Student: A histidine sits between a tryptophan and a leucine in one loop of our target, an Ig-like domain-containing protein.

Target: MWLPPALLLLSLSGCVSIQGPEFVRGPERGLVTVQCRYNQGWETHNKWWCRGGIWHLCKILVQTRGSEQEKKSGRVSIRDSWRDRSFTVTMEGLRQDDADTYWCGIQKAGTDLGTQVKVIVDPVGTDSYPESSSSNRLPDHLGSSNR

Starting minibinder: DEHEKIKKIMKDIWRQVREIIRKKLRENPSEEAKRELRRIAKKIVKLIREKFRKKFNKKDVDYYLKEFKKKLRKLLQ

The two are predicted to dock like this:
């Protein structure tokens, strides 16, 4: 009985620092969009999108530079919205080897904020989602390039 | 100071790697799955070496990486 309010506050604080979908799914040659939300105070901080399931080893693919200007590198783009307190990542022209674990994050002094997002790519011509086949897999690429 | 930075980061990487491997082995304990995990582990070691040598002293990186490799070998026996 002594713990519920404190545990609730700690849980909410951890959950709302940065939030994003557990996974996103799109078809081969199509696109996915990932929206990651943040709390007040992080608006002008750089936002980033990083590939690889190990936090310290992931490779940043795109990042903002303290503005709402869209940044694009290859098939991946990122844009911040300070009013919505969210940033959006778009990956287009999806390939099978884009399927991996990613992070959306916010640069700050000390340790960055971040949350994990799994990207699933459905093959062309299938009627079913490979939803269960891609979860809990150790990533093949830890911050390296696409195939 | 630099030793402490490498040690903390390697500890955190080991924690994440160990959790991922243990989860995958619980789901599929086959020798084939272990073989695949060993291949992935080699890629992780290579990536740590490449990324850390850009930021830290080569000798220190190699020291902590040697211990990390030993832990991986034991886990994937």
């Amino acid at each position: 009985m002594w713990l519920p309010p404190a545990l609730l506050l700690l849980s909410l604080s951890g959950c709302v620092s940065i939030q994003g979908p557990e996974f996103v799914r799109g078809p081969e040659r199509g696109l996915v969009t990932v929206q990651c939300r943040y709390n007040q105070g992080w608006e002008t901080h750089n936002k980033w999108w990083c590939r690889g399931g190990i936090w310290h080893l992931c490779k940043i693919l795109v990042q903002t530079r303290g503005s709402e200007q869209e940044k694009k590198s290859g098939r991946v783009s990122i844009r911040d919205s300070w009013r919505d307190r969210s940033f959006t990542v778009t990956m287009e022209g999806l390939r099978q080897d884009d399927a991996d674990t990613y992070w959306c994050g916010i640069q700050k002094a000390g340790t960055d904020l971040g949350t994990q997002v799994k990207v699933i790519v459905d093959p062309v011509g299938t009627d079913s989602y490979p939803e269960s086949s891609s979860s809990n897999r150790l990533p093949d690429h830890l911050g390296s390039s696409n195939r | 100071d630099e030793h402490e930075k490498i040690k903390k980061i390697m500890k955190d990487i080991w924690r994440q790697v160990r959790e991922i491997i243990r989860k995958k082995l619980r789901e599929n304990p086959s020798e084939e799955a272990k073989r695949e995990l060993r291949r992935i582990a080699k890629k992780i070691v290579k990536l740590i070496r490449e990324k850390f040598r850009k930021k830290f002293n080569k000798k220190d990186v190699d020291y902590y990486l040697k211990e990390f490799k030993k832990k991986l070998r034991k886990l994937l026996q």

How do they meet?

Tutor: Every structure and binding outcome here is computed, not measured. From the binder's first helix, I9 packs against that histidine, the target's H56, and D12 hydrogen-bonds to it. Binder I13 touches target I54, H56 and L57, while V17 touches I54. From the second helix, L47, I48 and K51 contact target L57, and K51 also hydrogen-bonds to the backbone of L57 and C58.

Student: Is K23R with L37R enhancing, neutral or detrimental for affinity?

Tutor: Detrimental, as predicted, and the mutant has no reliable placement. Neither original residue, in the first and second helix respectively, steadily touches the target, so contacts don't explain it.

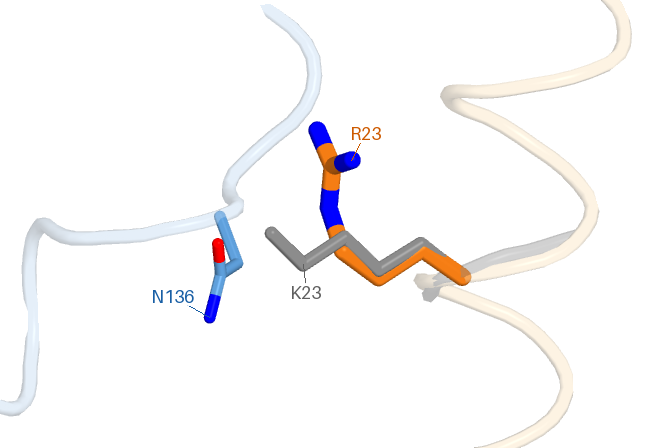
K23R is overlaid on the earlier pose with target N136, the old side chain gray, the new one orange and the target blue. Here and below, any dashes link polar atoms that lie close in one sampled model; the discussion ignores those that don't recur across predictions.

Student: Is binding gained or reduced with K23P and F52Y?

Tutor: Gained, in the model, and both changes carry forward. In the second helix, F52 only grazes target L57, whereas Y52 hydrogen-bonds to the H56 backbone, presumably through its added hydroxyl. The pose shifts: binder Q16 now packs against I54, and K51 gives up L57 and C58. Position 23 has no steady contact either way, though the proline could still contribute.

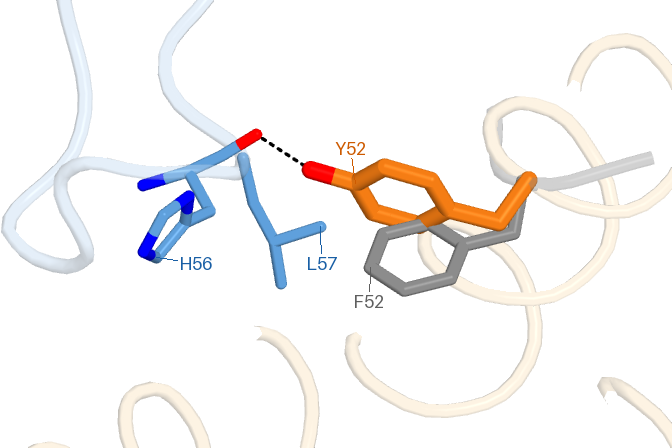
F52Y is shown with target H56 and L57.

Student: Does Q16N with L47F retain, exceed or fall short of the binding of the best design so far?

Tutor: It is predicted to fall far short, with no dependable pose. Binder Q16 both packs against target I54 and hydrogen-bonds to the W55 backbone, and the shorter asparagine may not reach. A rigid ring may also fit poorly where L47 brushes L57.

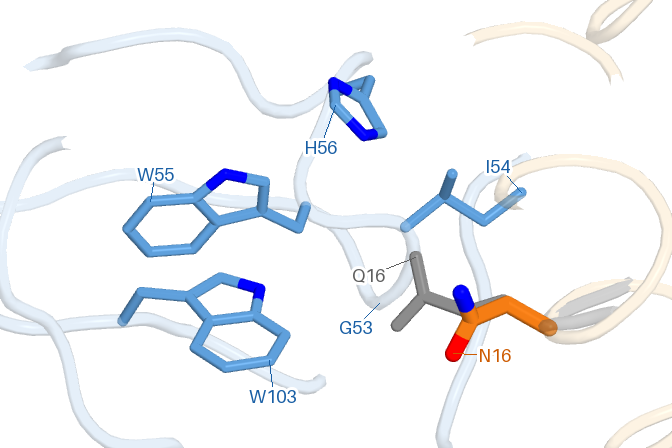
Q16N is overlaid on the earlier pose with target G53 through H56 and W103.

Student: What is the verdict on Q16L and K51Q: tighter, looser or the same?

Tutor: Much looser, by prediction, and the placement is uncertain. Leucine cannot make Q16's hydrogen bond to target W55. Binder K51 now bonds to the H56 backbone, and glutamine is shorter and uncharged. Either loss could matter.

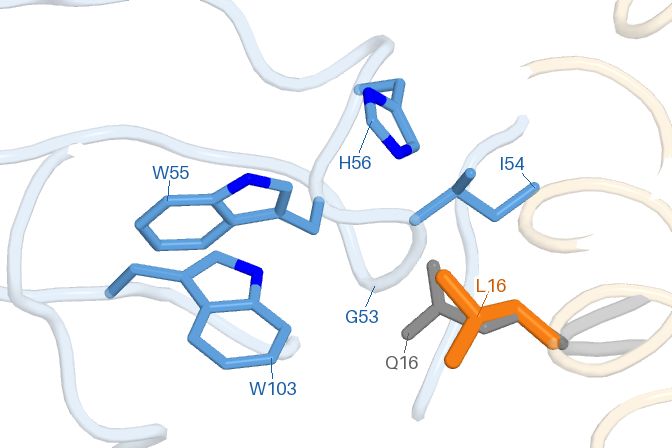
Q16L is overlaid on the earlier pose with target G53 through H56 and W103.

Student: Is the effect of V17F, K43S and I44E positive, negative or null?

Tutor: The computed effect on affinity is strongly negative, leaving no trustworthy pose. Binder V17 and I44 pack against target I54 from different helices, while K43 has no steady contact. A charged glutamate beside that greasy side chain is a plausible culprit, but it isn't tested alone.

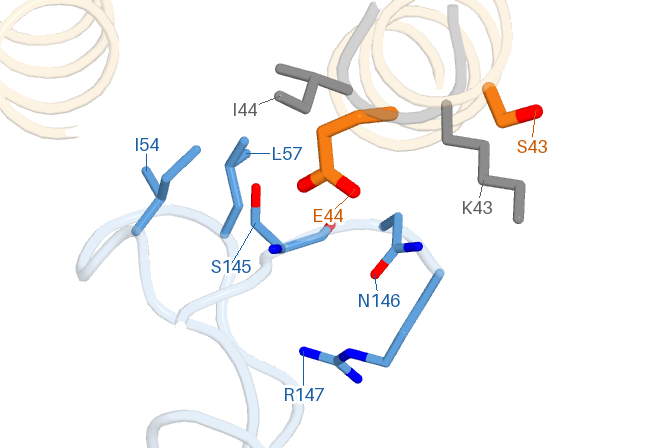
I44E and K43S are overlaid on the earlier pose with target I54, L57 and S145 through R147.

Student: How would you classify I20V with K51M?

Tutor: Highly detrimental to predicted affinity, with no clear docking. Binder I20 only skims target I54, and valine is shorter still. Methionine resembles lysine in shape but lacks its amino group, so it cannot donate K51's hydrogen bond to the H56 backbone.

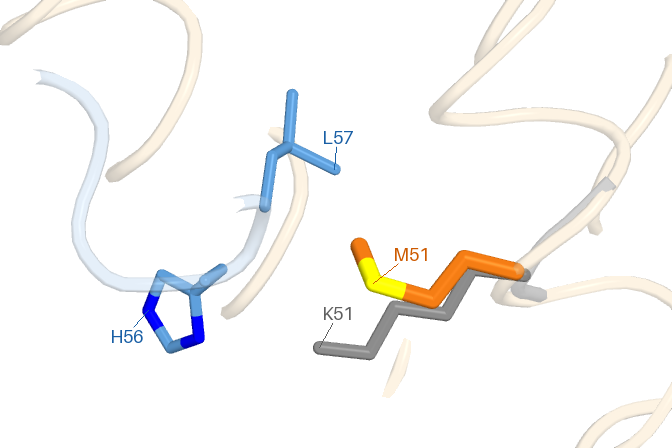
K51M is overlaid on the earlier pose with target H56 and L57.

Student: Do K43Y and L47Y gain binding or reduce it?

Tutor: They greatly reduce modelled binding, and the pose is unresolved. Binder K43 has no steady contact to lose, and L47 touches target L57 only lightly. As with L47F, an aromatic ring may be awkward there.

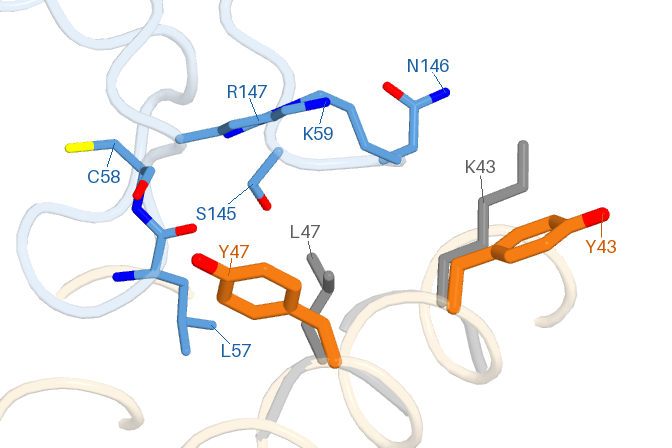
L47Y and K43Y are overlaid on the earlier pose with target L57 through K59 and S145 through R147.

Student: How does D12N with Q16E compare with the best design so far?

Tutor: Its expected binding falls far short, without a convincing pose. Binder D12 hydrogen-bonds to target H56, which asparagine could in principle do too. Glutamate keeps Q16's shape but cannot normally donate a hydrogen bond, which may be what the W55 backbone needs.

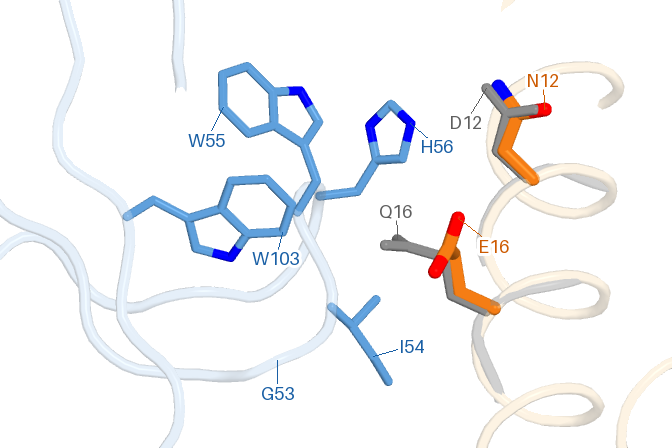
Q16E and D12N are overlaid on the earlier pose with target G53 through H56 and W103.

Student: Tighter, looser or the same with I40T, K51I and Y52S?

Tutor: Far looser in the prediction, with no settled placement. Binder I40 makes no steady contact, but K51 and Y52 both bond to the target's H56 backbone. Isoleucine has no polar tip, and serine's hydroxyl probably cannot reach.

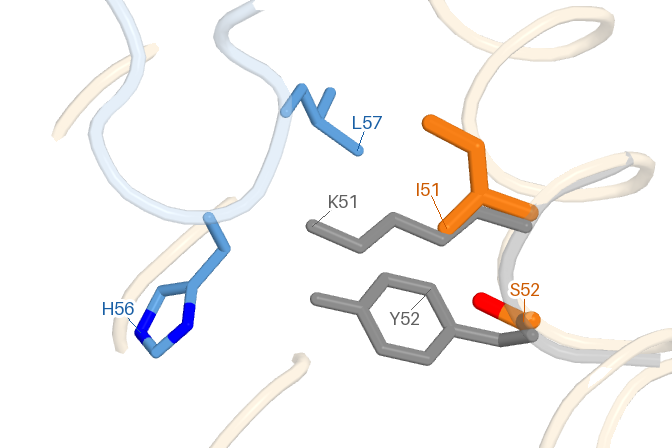
K51I and Y52S are overlaid on the earlier pose with target H56 and L57.

Student: Are I9V and L47Y positive, negative or null together?

Tutor: Sharply negative for computed affinity, and the pose is unreliable. Valine trims the binder side chain resting on target H56. This mutant also repeats the ring at 47 near L57, which strengthens that suspicion without proving it.

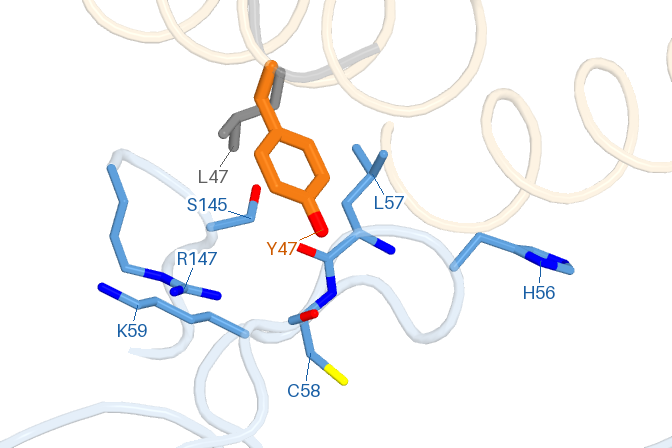
L47Y is overlaid on the earlier pose with target H56 through K59, S145 and R147.

Student: Which class fits D12Q with L47K?

Tutor: Enhancing, by predicted affinity, and both are kept. Binder Q12 preserves the hydrogen bond to target H56 with a longer, neutral side chain. K47 packs against L57, which leucine only brushed. Its flexible carbon chain probably lies along L57 with the charge left in water. The credit can't be divided.

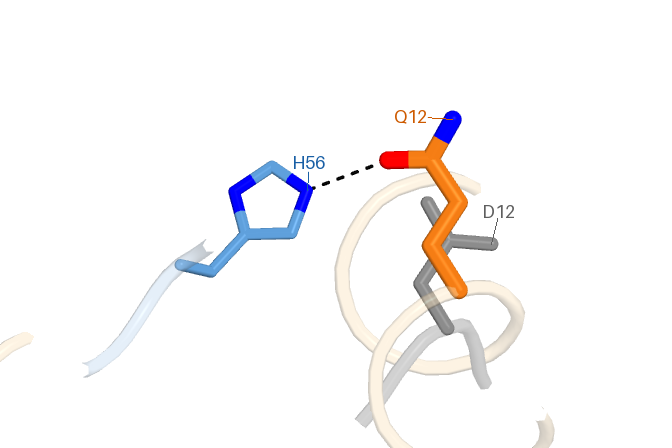
D12Q is shown with target H56.

Student: Is binding gained or reduced with V17A, P23K and Y63K?

Tutor: The model says gained, so all three carry forward. Binder A17 keeps only a faint touch on target I54, while I20 now packs against G53, perhaps because the smaller neighbor lets the helix settle. The restored K23 lies near the target's K118, a like charge, and K63 in the third helix, like Y63, has no steady contact. These contacts only partly explain the gain.

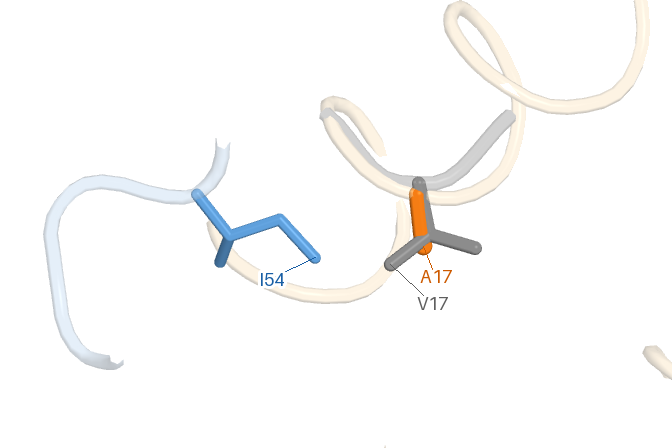
V17A is shown with target I54.

Student: Does I9H with K24L retain, exceed or fall short of the best design so far?

Tutor: It falls far short in predicted binding and has no credible pose. A polar ring replaces binder I9 and may pack less well against target H56. K24, further along the first helix, has no steady contact to lose.

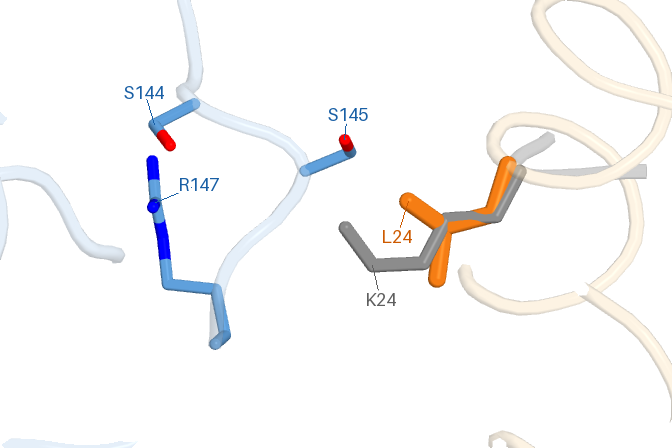
K24L is overlaid on the earlier pose with target S144, S145 and R147.

Student: Your verdict on A17F with I40W?

Tutor: Looser, as modelled. Both binder rings pack against target I54, which A17 only grazed and I40 did not steadily touch. Binder I44 gains contact with L57, but K47 loses it. The added bulk may disturb the fit, so more contact need not help.

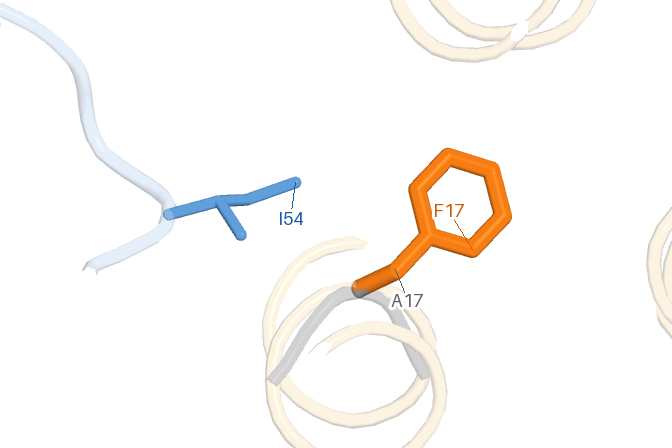
A17F is shown with target I54.

Student: What sign does the effect of I48A with Y52F take?

Tutor: Strongly negative for expected affinity, with the placement in doubt. Alanine removes most of the binder side chain packing against target L57, and phenylalanine lacks the hydroxyl for bonding to the H56 backbone. The starting design docks with F52, so that hydroxyl alone may not explain it.

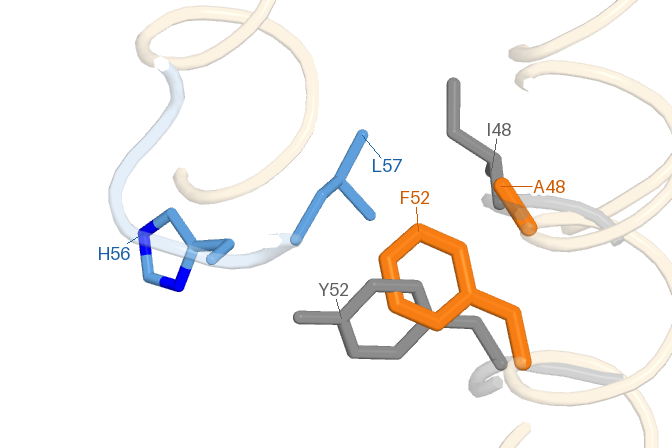
Y52F and I48A are overlaid on the earlier pose with target H56 and L57.

Student: Are I9H, A17M and K47L enhancing, neutral or detrimental?

Tutor: Very detrimental, the prediction says, and no firm pose emerges. Histidine again replaces binder I9 against target H56, methionine adds bulk beside I54, and leucine may give up K47's packing on L57. Any of them could contribute.

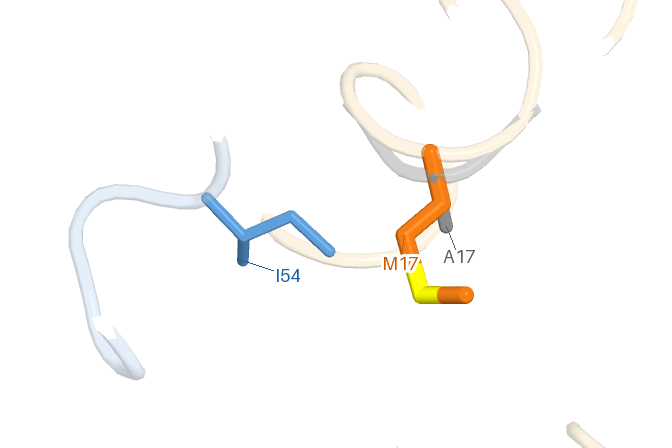
A17M is overlaid on the earlier pose with target I54.

Student: Which design is best overall?

Tutor: The one carrying D12Q, V17A, L47K, F52Y and Y63K. It has a confident modelled interface and is predicted to bind far better than the start.

Final design: DEHEKIKKIMKQIWRQAREIIRKKLRENPSEEAKRELRRIAKKIVKKIREKYRKKFNKKDVDKYLKEFKKKLRKLLQ

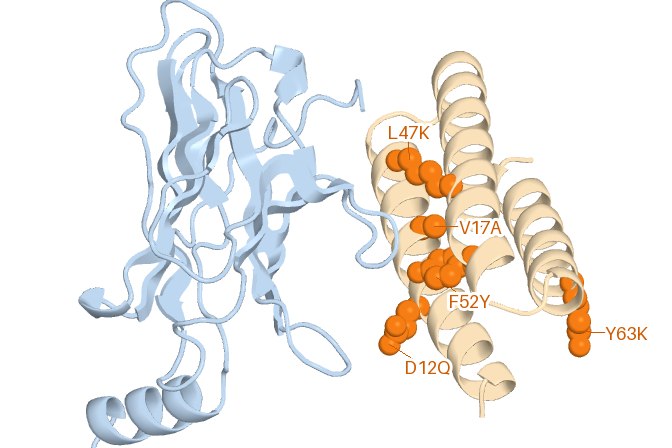
The final complex shows the target in pale blue, the binder in pale orange and side chains that differ from the start as orange spheres.

Student: So what does this target want?

Tutor: The predictions favor two helices gripping its G53 to L57 loop. Nonpolar binder side chains cover it: I9 on H56, I13 across I54, H56 and L57, I20 on G53, I44 on I54 and I48 on L57, joined there by the long chain of K47. Long polar side chains supply hydrogen bonds: Q12 to H56, Q16 to the W55 backbone, and K51 and Y52 to the H56 backbone.

They favor a small residue at 17, and disfavor rings at 47, added bulk around target I54, shortened or polar replacements for the contacting isoleucines, and loss of those backbone bonds. Since the changes always come in groups, each preference remains an inference.